The binder, a nanobody, covers a patch of a DUF4160 domain-containing protein where a short stretch of strand and loop lies between a helical face and a proline-bearing loop.

Target sequence: MPTVFRADGFRFFFYSNEGDPREPVHIHVMKGDGEAKFWLHPVSVARSSGFDARTQRRLAVLVAENASVIEKAWHDHFRD

Starting binder sequence: EVQLVESGGGLVQAGGSLRLSCAASGFTVSDYPMGWYRQAPGKQRVVVASIFIDGFAVYANSVKGRFTISRDNAKNTVYLQMNSLKPEDTAVYYCARAGYTGGYVRTSWGQGTQVTVSS

Predicted structure:
């Protein structure tokens, strides 16, 4: 589970075995018991558990702000 | 049938403004997350802005404070207001909708509109 970046105590990462069939680019995030998955095309919530609406908005902001890093890391990791 | 048609691109001098439009048909824009993306020559398509179903908007760092995503539900249209344009903003701009088809997650894309910013 390679970490792509950390922010505000959240860990943003990929699962190593995603990709048969390969989903569109996305990022997982966790902190404590909370977890979420965000799509990037467009930035949107795929699912979330243990995060309230304010936290989901903050995470969406962080995903959009770091989208270039996420997409580059996705391409490098999955050789897309 | 879902269709997204971008318009409003063109050639503009640095410091100028453009407003892109994404006219949607086959669905209601307020029912889906929508976004603008761009692809410069030799680069990957990257996020510019997204607007959530509830109207909350997020932006790439490179455009924050200069670009605004919005929608007009009466016209079923999503906009990108681009101010203080820089040569680095030169790209094909695509409108996108989140969506699901037959259990697959599938983004719907428009054909794109070219924006060229000259110095």
């Amino acid at each position: 589970m390679p970490t792509v970046f950390r922010a505000d105590g959240f860990r943003f990462f990929f699962y190593s075995n995603e990709g048969d069939p390969r989903e569109p680019v996305h990022i997982h995030v966790m902190k404590g018991d909370g977890e979420a998955k965000f799509w990037l095309h467009p930035v949107s919530v795929a699912r979330s558990s243990g995060f309230d609406a304010r936290t989901q908005r903050r995470l969406a902001v962080l995903v959009a702000e770091n989208a270039s890093v996420i997409e580059k890391a996705w391409h490098d990791h999955f050789r897309d | 049938e879902v269709q997204l048609v971008e318009s409003g691109g063109g050639l503009v001098q640095a410091g100028g403004s453009l407003r892109l439009s994404c006219a949607a048909s086959g669905f209601t824009v307020s029912d889906y997350p929508m976004g603008w993306y761009r692809q410069a020559p030799g680069k990957q398509r990257v996020v510019v802005a997204s607007i959530f179903i509830d109207g909350f908007a997020v932006y790439a760092n490179s455009v924050k404070g200069r670009f605004t995503i919005s929608r007009d539900n009466a016209k079923n249209t999503v906009y990108l207001q681009m101010n203080s344009l820089k040569p680095e903003d030169t790209a094909v701009y695509y409108c996108a909708r989140a969506g699901y088809t037959g259990g697959y997650v599938r983004t719907s894309w428009g054909q794109g509109t070219q924006v060229t910013v000259s110095s």

All structures and binding effects described here come from computational prediction rather than measurement. Numbering runs sequentially along each chain, without an antibody scheme.

At the outset, the binder's CDR loops and framework meet the target's central stretch, Trp39 to Ser44. CDR2 and framework residues also cover the target's helical face from Arg57 to Ala67, while CDR3 reaches target Pro24. Each design makes one swap in the parent sequence, meaning the best binder so far.

## Design 1: p.Gly35Asp

Binder Gly35, in CDR1, only grazes target Pro42. When introduced into this binder, p.Gly35Asp is predicted to impair binding severely. No reliable pose emerges, possibly because a charged side chain has neither room nor a partner here. The starting sequence remains the parent.

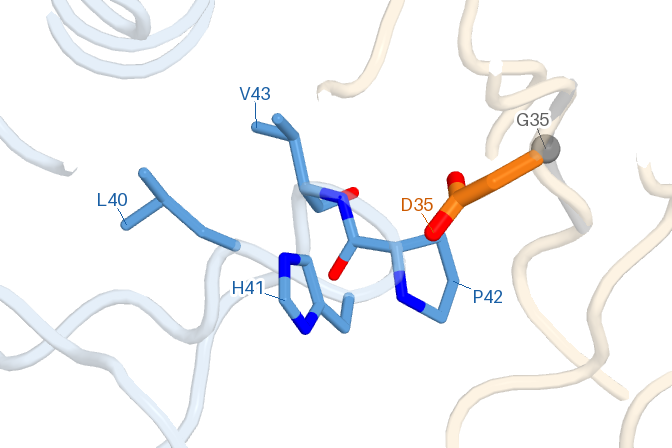
The p.Gly35Asp variant laid onto the parent's pose, with the old residue gray, the new one orange and target Leu40 to Val43 blue. These views use one predicted model apiece and draw its polar contacts as dashes; the discussion ignores those that don't recur across predictions.

## Design 2: p.Phe52Leu

In CDR2, binder Phe52 rests against target Val43, Ser44 and Ala60. For the p.Phe52Leu variant, the predicted affinity improves. Leucine keeps close contact only with target Ser44, so added contact cannot explain the gain, though a smaller hydrophobic group may fit more comfortably. The swap enters the parent sequence.

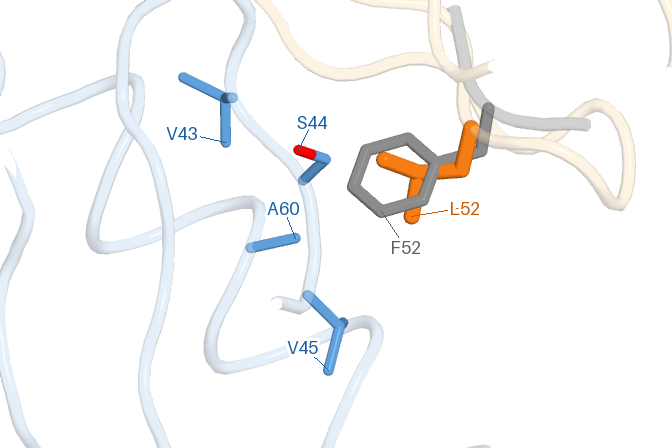
The p.Phe52Leu swap beside target Val43, Ser44, Val45 and Ala60.

## Design 3: p.Thr107Tyr

Binder Thr107, in CDR3, touches target His41 and hydrogen-bonds to its backbone. With p.Thr107Tyr, computed affinity rises above the parent's. Tyrosine keeps both interactions, and its ring plausibly offers the histidine a broader surface. Among other shifts, binder Val47 and Ser50 now meet target Pro42, while binder Tyr37 loses its hydrogen bond to the target's Leu40 backbone. This swap is carried forward too.

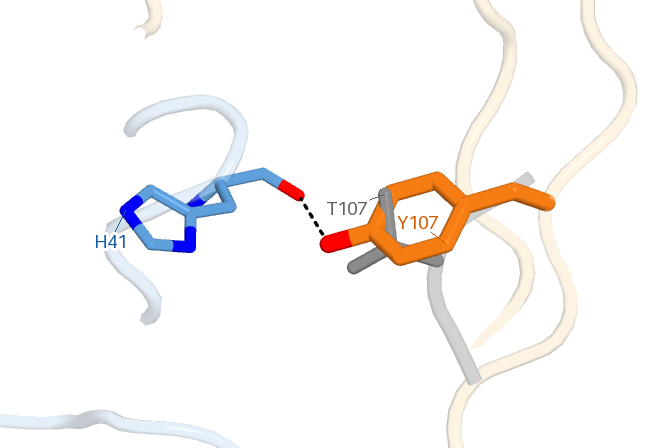
The p.Thr107Tyr swap beside target His41.

## Design 4: p.Phe56Tyr

Binder Phe56, in CDR2, lies against Arg57 and Val61 on the target helix. Introducing p.Phe56Tyr is predicted to weaken binding greatly. The ring keeps the same partners, but binder Tyr100 loses a hydrogen bond to the target's His41 backbone. The local contacts do not explain so large a loss, although burying the added hydroxyl could be costly.

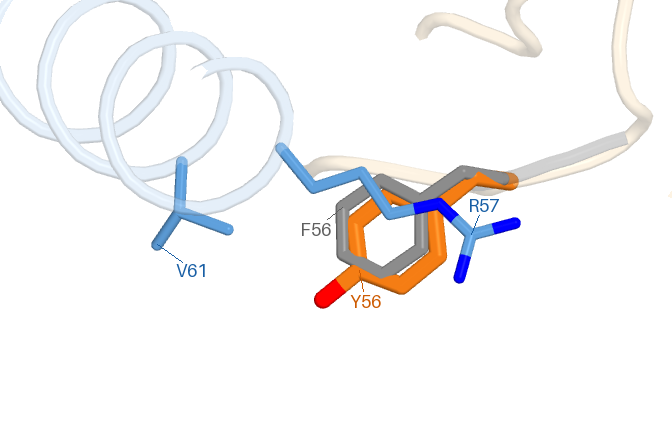
The p.Phe56Tyr swap with target Arg57 and Val61.

## Design 5: p.Val58Phe

Binder Val58, also in CDR2, nestles among target Val43, Ala60, Val61 and Ala64. For the p.Val58Phe variant, modelled affinity declines steeply. The binder cannot be placed with confidence, suggesting that this hydrophobic hollow is too small for a phenyl ring.

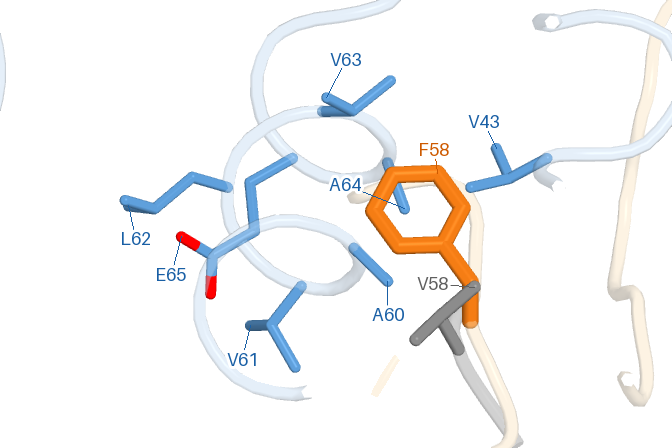
The p.Val58Phe variant laid onto the parent's pose, near target Val43 and Ala60 to Glu65.

## Design 6: p.Tyr100Leu

In the parent sequence, Tyr100 of CDR3 contacts target Pro24 and Trp39 and hydrogen-bonds to the target's His41 backbone. With p.Tyr100Leu, predicted affinity falls far below the parent's. Leucine finds no lasting contact, and the binder shifts position. Shorter and without a hydroxyl, it probably cannot bridge these parts of the target.

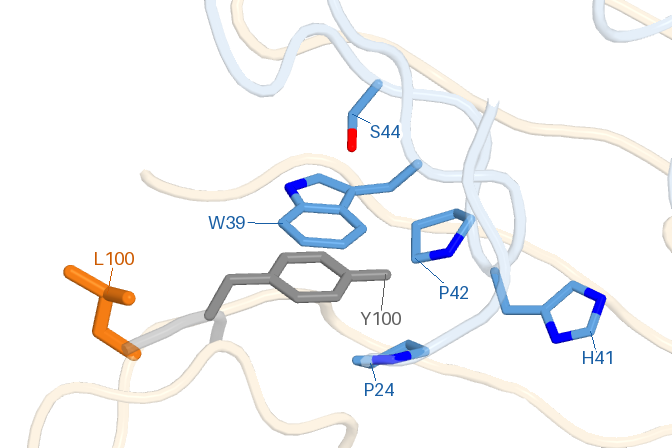
The p.Tyr100Leu swap near target Pro24, Trp39 and His41.

## Design 7: p.Pro33Ile

Binder Pro33, in CDR1, sits against target Ser44. Placed in this binder, p.Pro33Ile is expected to impair binding severely. No dependable pose results. Isoleucine may crowd the target strand, or the binder loop may need the backbone restraint that proline provides.

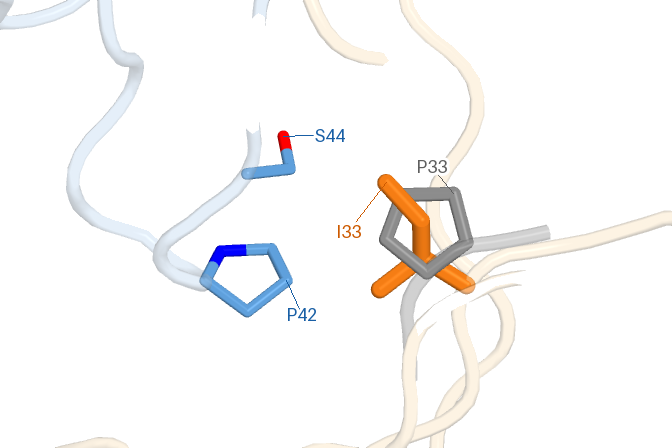
The p.Pro33Ile swap beside target Pro42 and Ser44.

## Design 8: p.Leu52Met

In the current parent, binder Leu52 only brushes target Val43 and Ala60. For the p.Leu52Met variant, computed affinity declines. Methionine reaches target Val43 and Ser44, but contacts elsewhere lapse, including that of binder Tyr100 with target Pro24. Since leucine also outperforms phenylalanine, a compact shape seems to matter more here than extra contact.

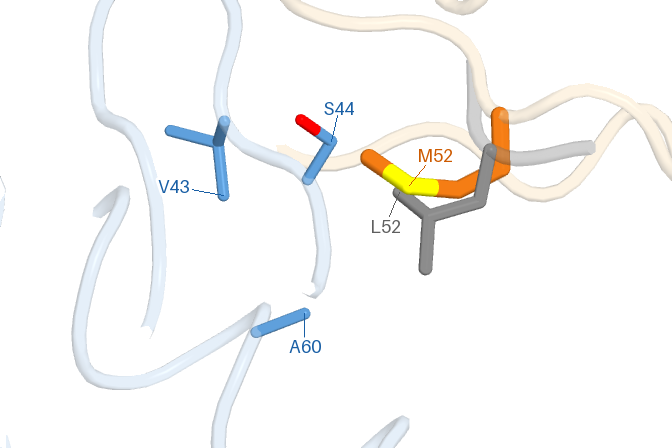
The p.Leu52Met swap with target Val43, Ser44 and Ala60.

## Design 9: p.Tyr100Phe

This swap removes just the hydroxyl from binder Tyr100, which engages target Pro24, Trp39 and the His41 backbone. Predicted affinity for p.Tyr100Phe is diminished relative to the parent. Phenylalanine makes no consistent contact, which suggests that tyrosine's hydrogen bond helps hold the ring against the target.

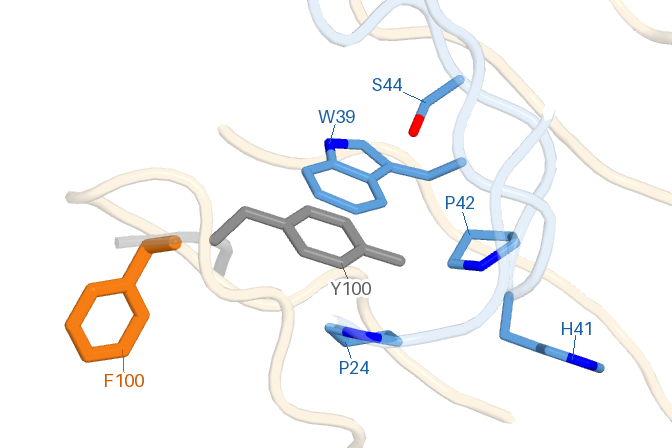
The p.Tyr100Phe swap near target Pro24, Trp39 and His41.

## Design 10: p.Ser50Ile

Binder Ser50, in CDR2, touches target Pro42 and Val43 and hydrogen-bonds to the latter's backbone. When introduced, p.Ser50Ile sharply impairs modelled binding. The pose becomes uncertain. Isoleucine's side chain cannot form that bond and is probably too bulky for so close an approach.

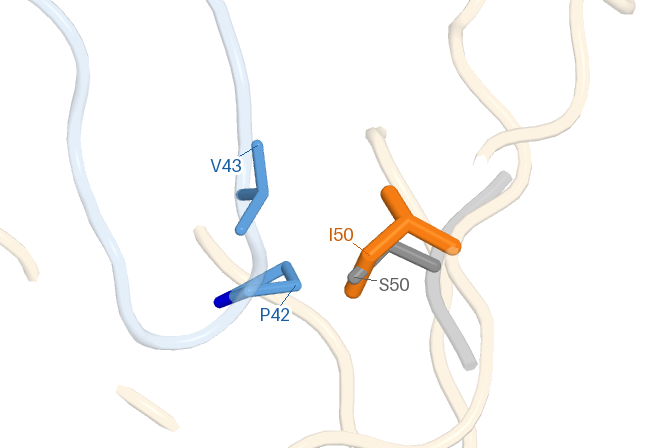
The p.Ser50Ile swap beside target Pro42 and Val43.

## Design 11: p.Phe56Ser

Here serine replaces binder Phe56, whose ring covers target Arg57 and Val61. For the p.Phe56Ser variant, predicted affinity drops steeply. No convincing pose is found. Serine removes the ring and tyrosine makes it more polar, so both results fit a preference for a large, fully nonpolar side chain.

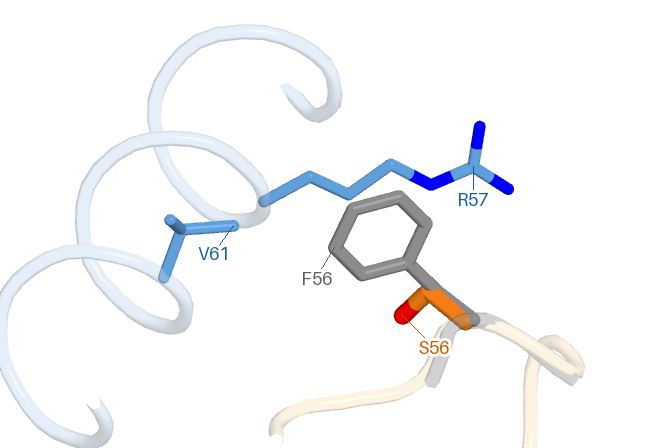
The p.Phe56Ser variant laid onto the parent's pose, with target Arg57 and Val61.

## Design 12: p.Ala98Leu

Binder Ala98, in CDR3, makes only glancing contact with target His41 and Pro42. With p.Ala98Leu, expected affinity is far lower than the parent's. The model offers no trustworthy pose. Light contact need not mean spare room, and leucine may push the two surfaces apart.

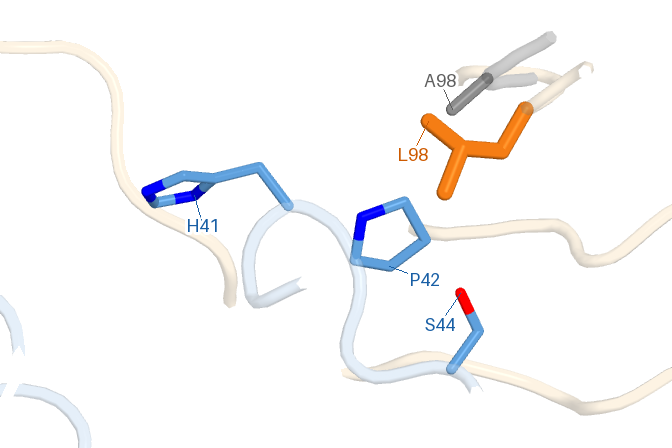
The p.Ala98Leu swap near target His41, Pro42 and Ser44.

## Design 13: p.Tyr100Arg

Arginine now replaces binder Tyr100, the partner of target Pro24, Trp39 and His41. In this binder, p.Tyr100Arg is predicted to impair binding. Arginine settles on no target residue, the pose moves, and binder Val47 and Ser50 leave target Pro42. A flexible, charged hydrogen-bond donor apparently cannot stand in for a hydroxyl on a rigid ring.

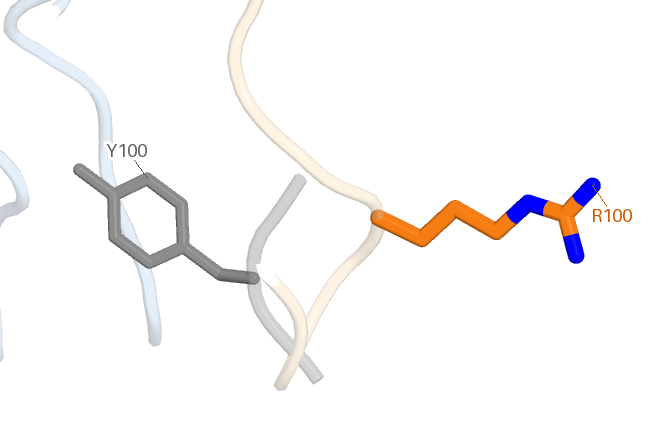
The p.Tyr100Arg swap, with the parent laid onto the new pose and no target residue near enough to draw.

## Design 14: p.Ala98Phe

This design puts an aromatic ring at binder Ala98, which skims target His41 and Pro42. For the p.Ala98Phe variant, computed affinity declines sharply. As with leucine, no reliable pose forms. Similar results from differently shaped hydrophobic groups point to size as the likely problem.

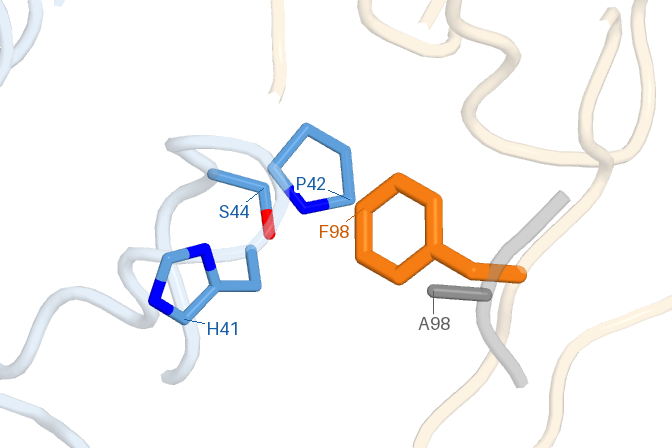
The p.Ala98Phe swap near target His41, Pro42 and Ser44.

## Design 15: p.Tyr107Ser

Binder Tyr107 leans on target His41 and hydrogen-bonds to its backbone. With p.Tyr107Ser, modelled affinity falls below the parent's. Serine loses hold of the histidine and the binder repositions, bringing its Gln44 against target His75. Together with the earlier threonine comparison, this suggests that a large ring serves better here than a small polar group.

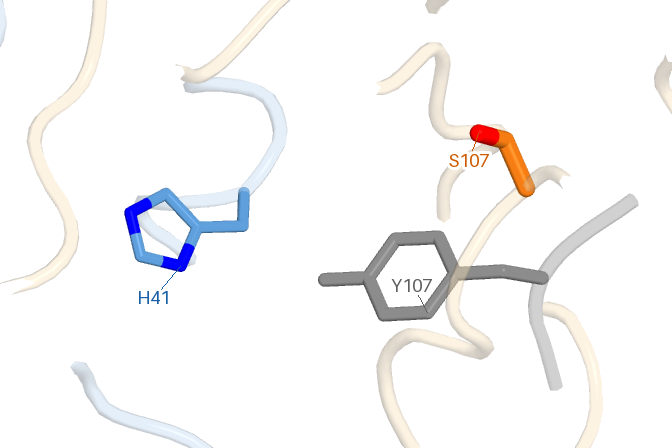
The p.Tyr107Ser swap with target His41.

## Design 16: p.Tyr100His

Histidine takes the place of binder Tyr100 alongside target Pro24, Trp39 and His41. Introducing p.Tyr100His weakens predicted binding. The new ring has no stable target contact, and binder Val47 and Ser50 again lose target Pro42. Although aromatic and able to hydrogen-bond, histidine probably lacks tyrosine's reach.

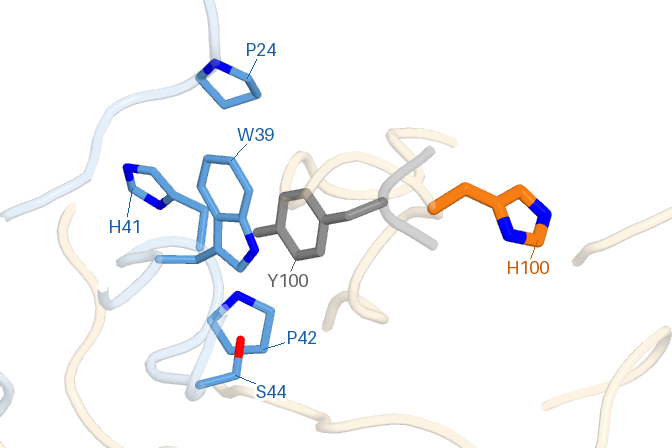
The p.Tyr100His swap near target Pro24, Trp39 and His41.

## Design 17: p.Ala96Leu

Binder Ala96, at the base of CDR3, has no persistent contact with the target. For the p.Ala96Leu variant, predicted affinity improves. Leucine reaches target His41, and its binder neighbours adjust: Tyr100 now lies against that histidine, Tyr37 hydrogen-bonds to its side chain instead of its backbone, and Tyr107 gives up its bond to that backbone. Leucine likely fills a gap beside the histidine ring. The swap joins the parent sequence.

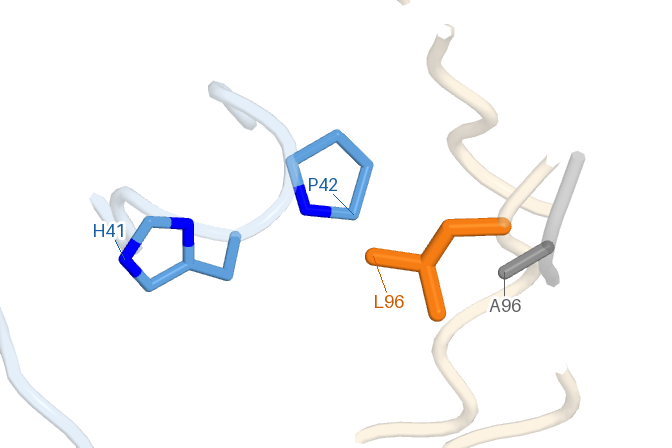
The p.Ala96Leu swap beside target His41 and Pro42.

## Design 18: p.Tyr104His

Binder Tyr104, in CDR3, lightly brushes target Pro21 and Pro24. With p.Tyr104His, computed affinity stays about level with the parent's. Histidine still grazes target Pro24, and neither ring seems to contribute much at this edge. The parent keeps its tyrosine.

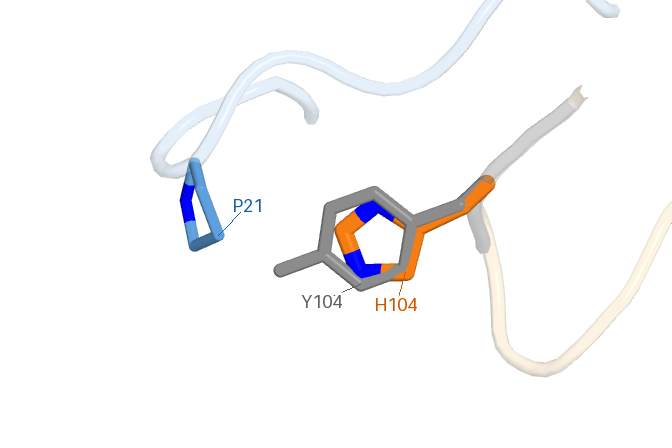
The p.Tyr104His swap near target Pro21.

## Design 19: p.Val105Gly

Binder Val105, in CDR3, rests on target Pro24. When introduced into this binder, p.Val105Gly is predicted to impair binding. Glycine loses the contact, although binder Tyr104 moves against that proline. The cost may reflect lost hydrophobic surface, a more flexible loop, or both.

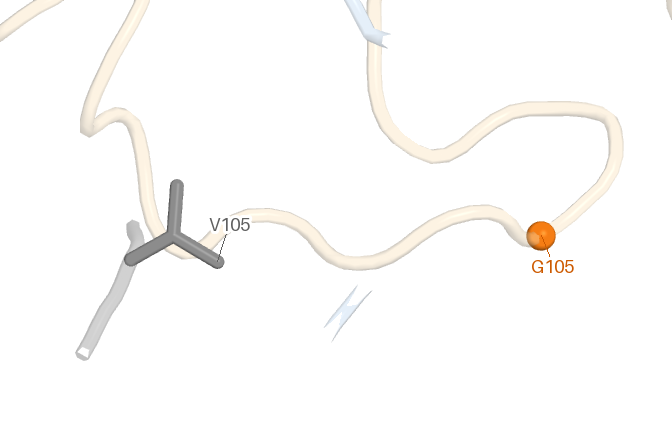
The p.Val105Gly swap, with the parent laid onto the new pose and no target residue near enough to draw.

## The resulting binder

The best sequence is design 17, which carries p.Phe52Leu, p.Thr107Tyr and p.Ala96Leu. Its interface is modelled with confidence, and it is predicted to bind far better than the starting nanobody.

Final binder sequence: EVQLVESGGGLVQAGGSLRLSCAASGFTVSDYPMGWYRQAPGKQRVVVASILIDGFAVYANSVKGRFTISRDNAKNTVYLQMNSLKPEDTAVYYCLRAGYTGGYVRYSWGQGTQVTVSS

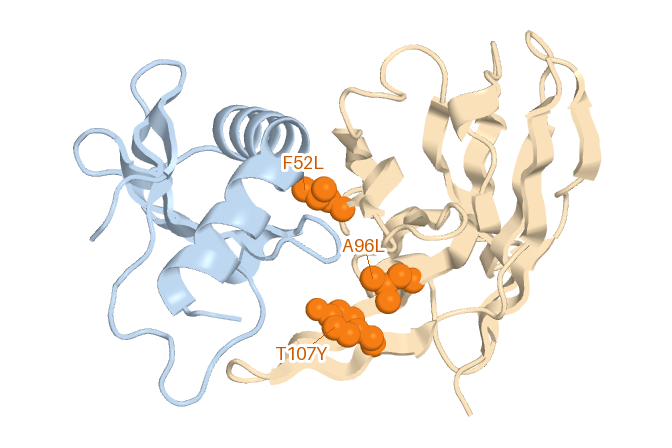
The final complex, with the target pale blue, the binder pale orange and the side chains of binder Leu52, Leu96 and Tyr107 as orange spheres.

## What this target wants

The predictions favor a binder that surrounds target His41, using a hydrophobic Leu96 and tyrosines at 37, 100 and 107. Binder Tyr100 seems to need both ring and hydroxyl to link the target's His41 backbone with Pro24 and Trp39, while binder Val105 adds nonpolar cover for that proline.

Opposite target Pro42 to Ser44, the predictions favor compact binder residues: Pro33, Gly35, Ala98 and a hydrogen-bonding Ser50, with leucine preferred to phenylalanine or methionine at 52. Against the target helix, they favor a nonpolar ring at binder position 56 and a small hydrophobic group at 58. Binder Asp54 and Lys64 form salt bridges with target Arg57 and Glu65, respectively, though no swap tests them or binder Tyr37.

The changes to avoid, on these predictions, are added bulk at binder positions 33, 35, 50, 58 and 98, a hydroxyl at 56, replacement of Tyr100, and trimming at 105 or 107.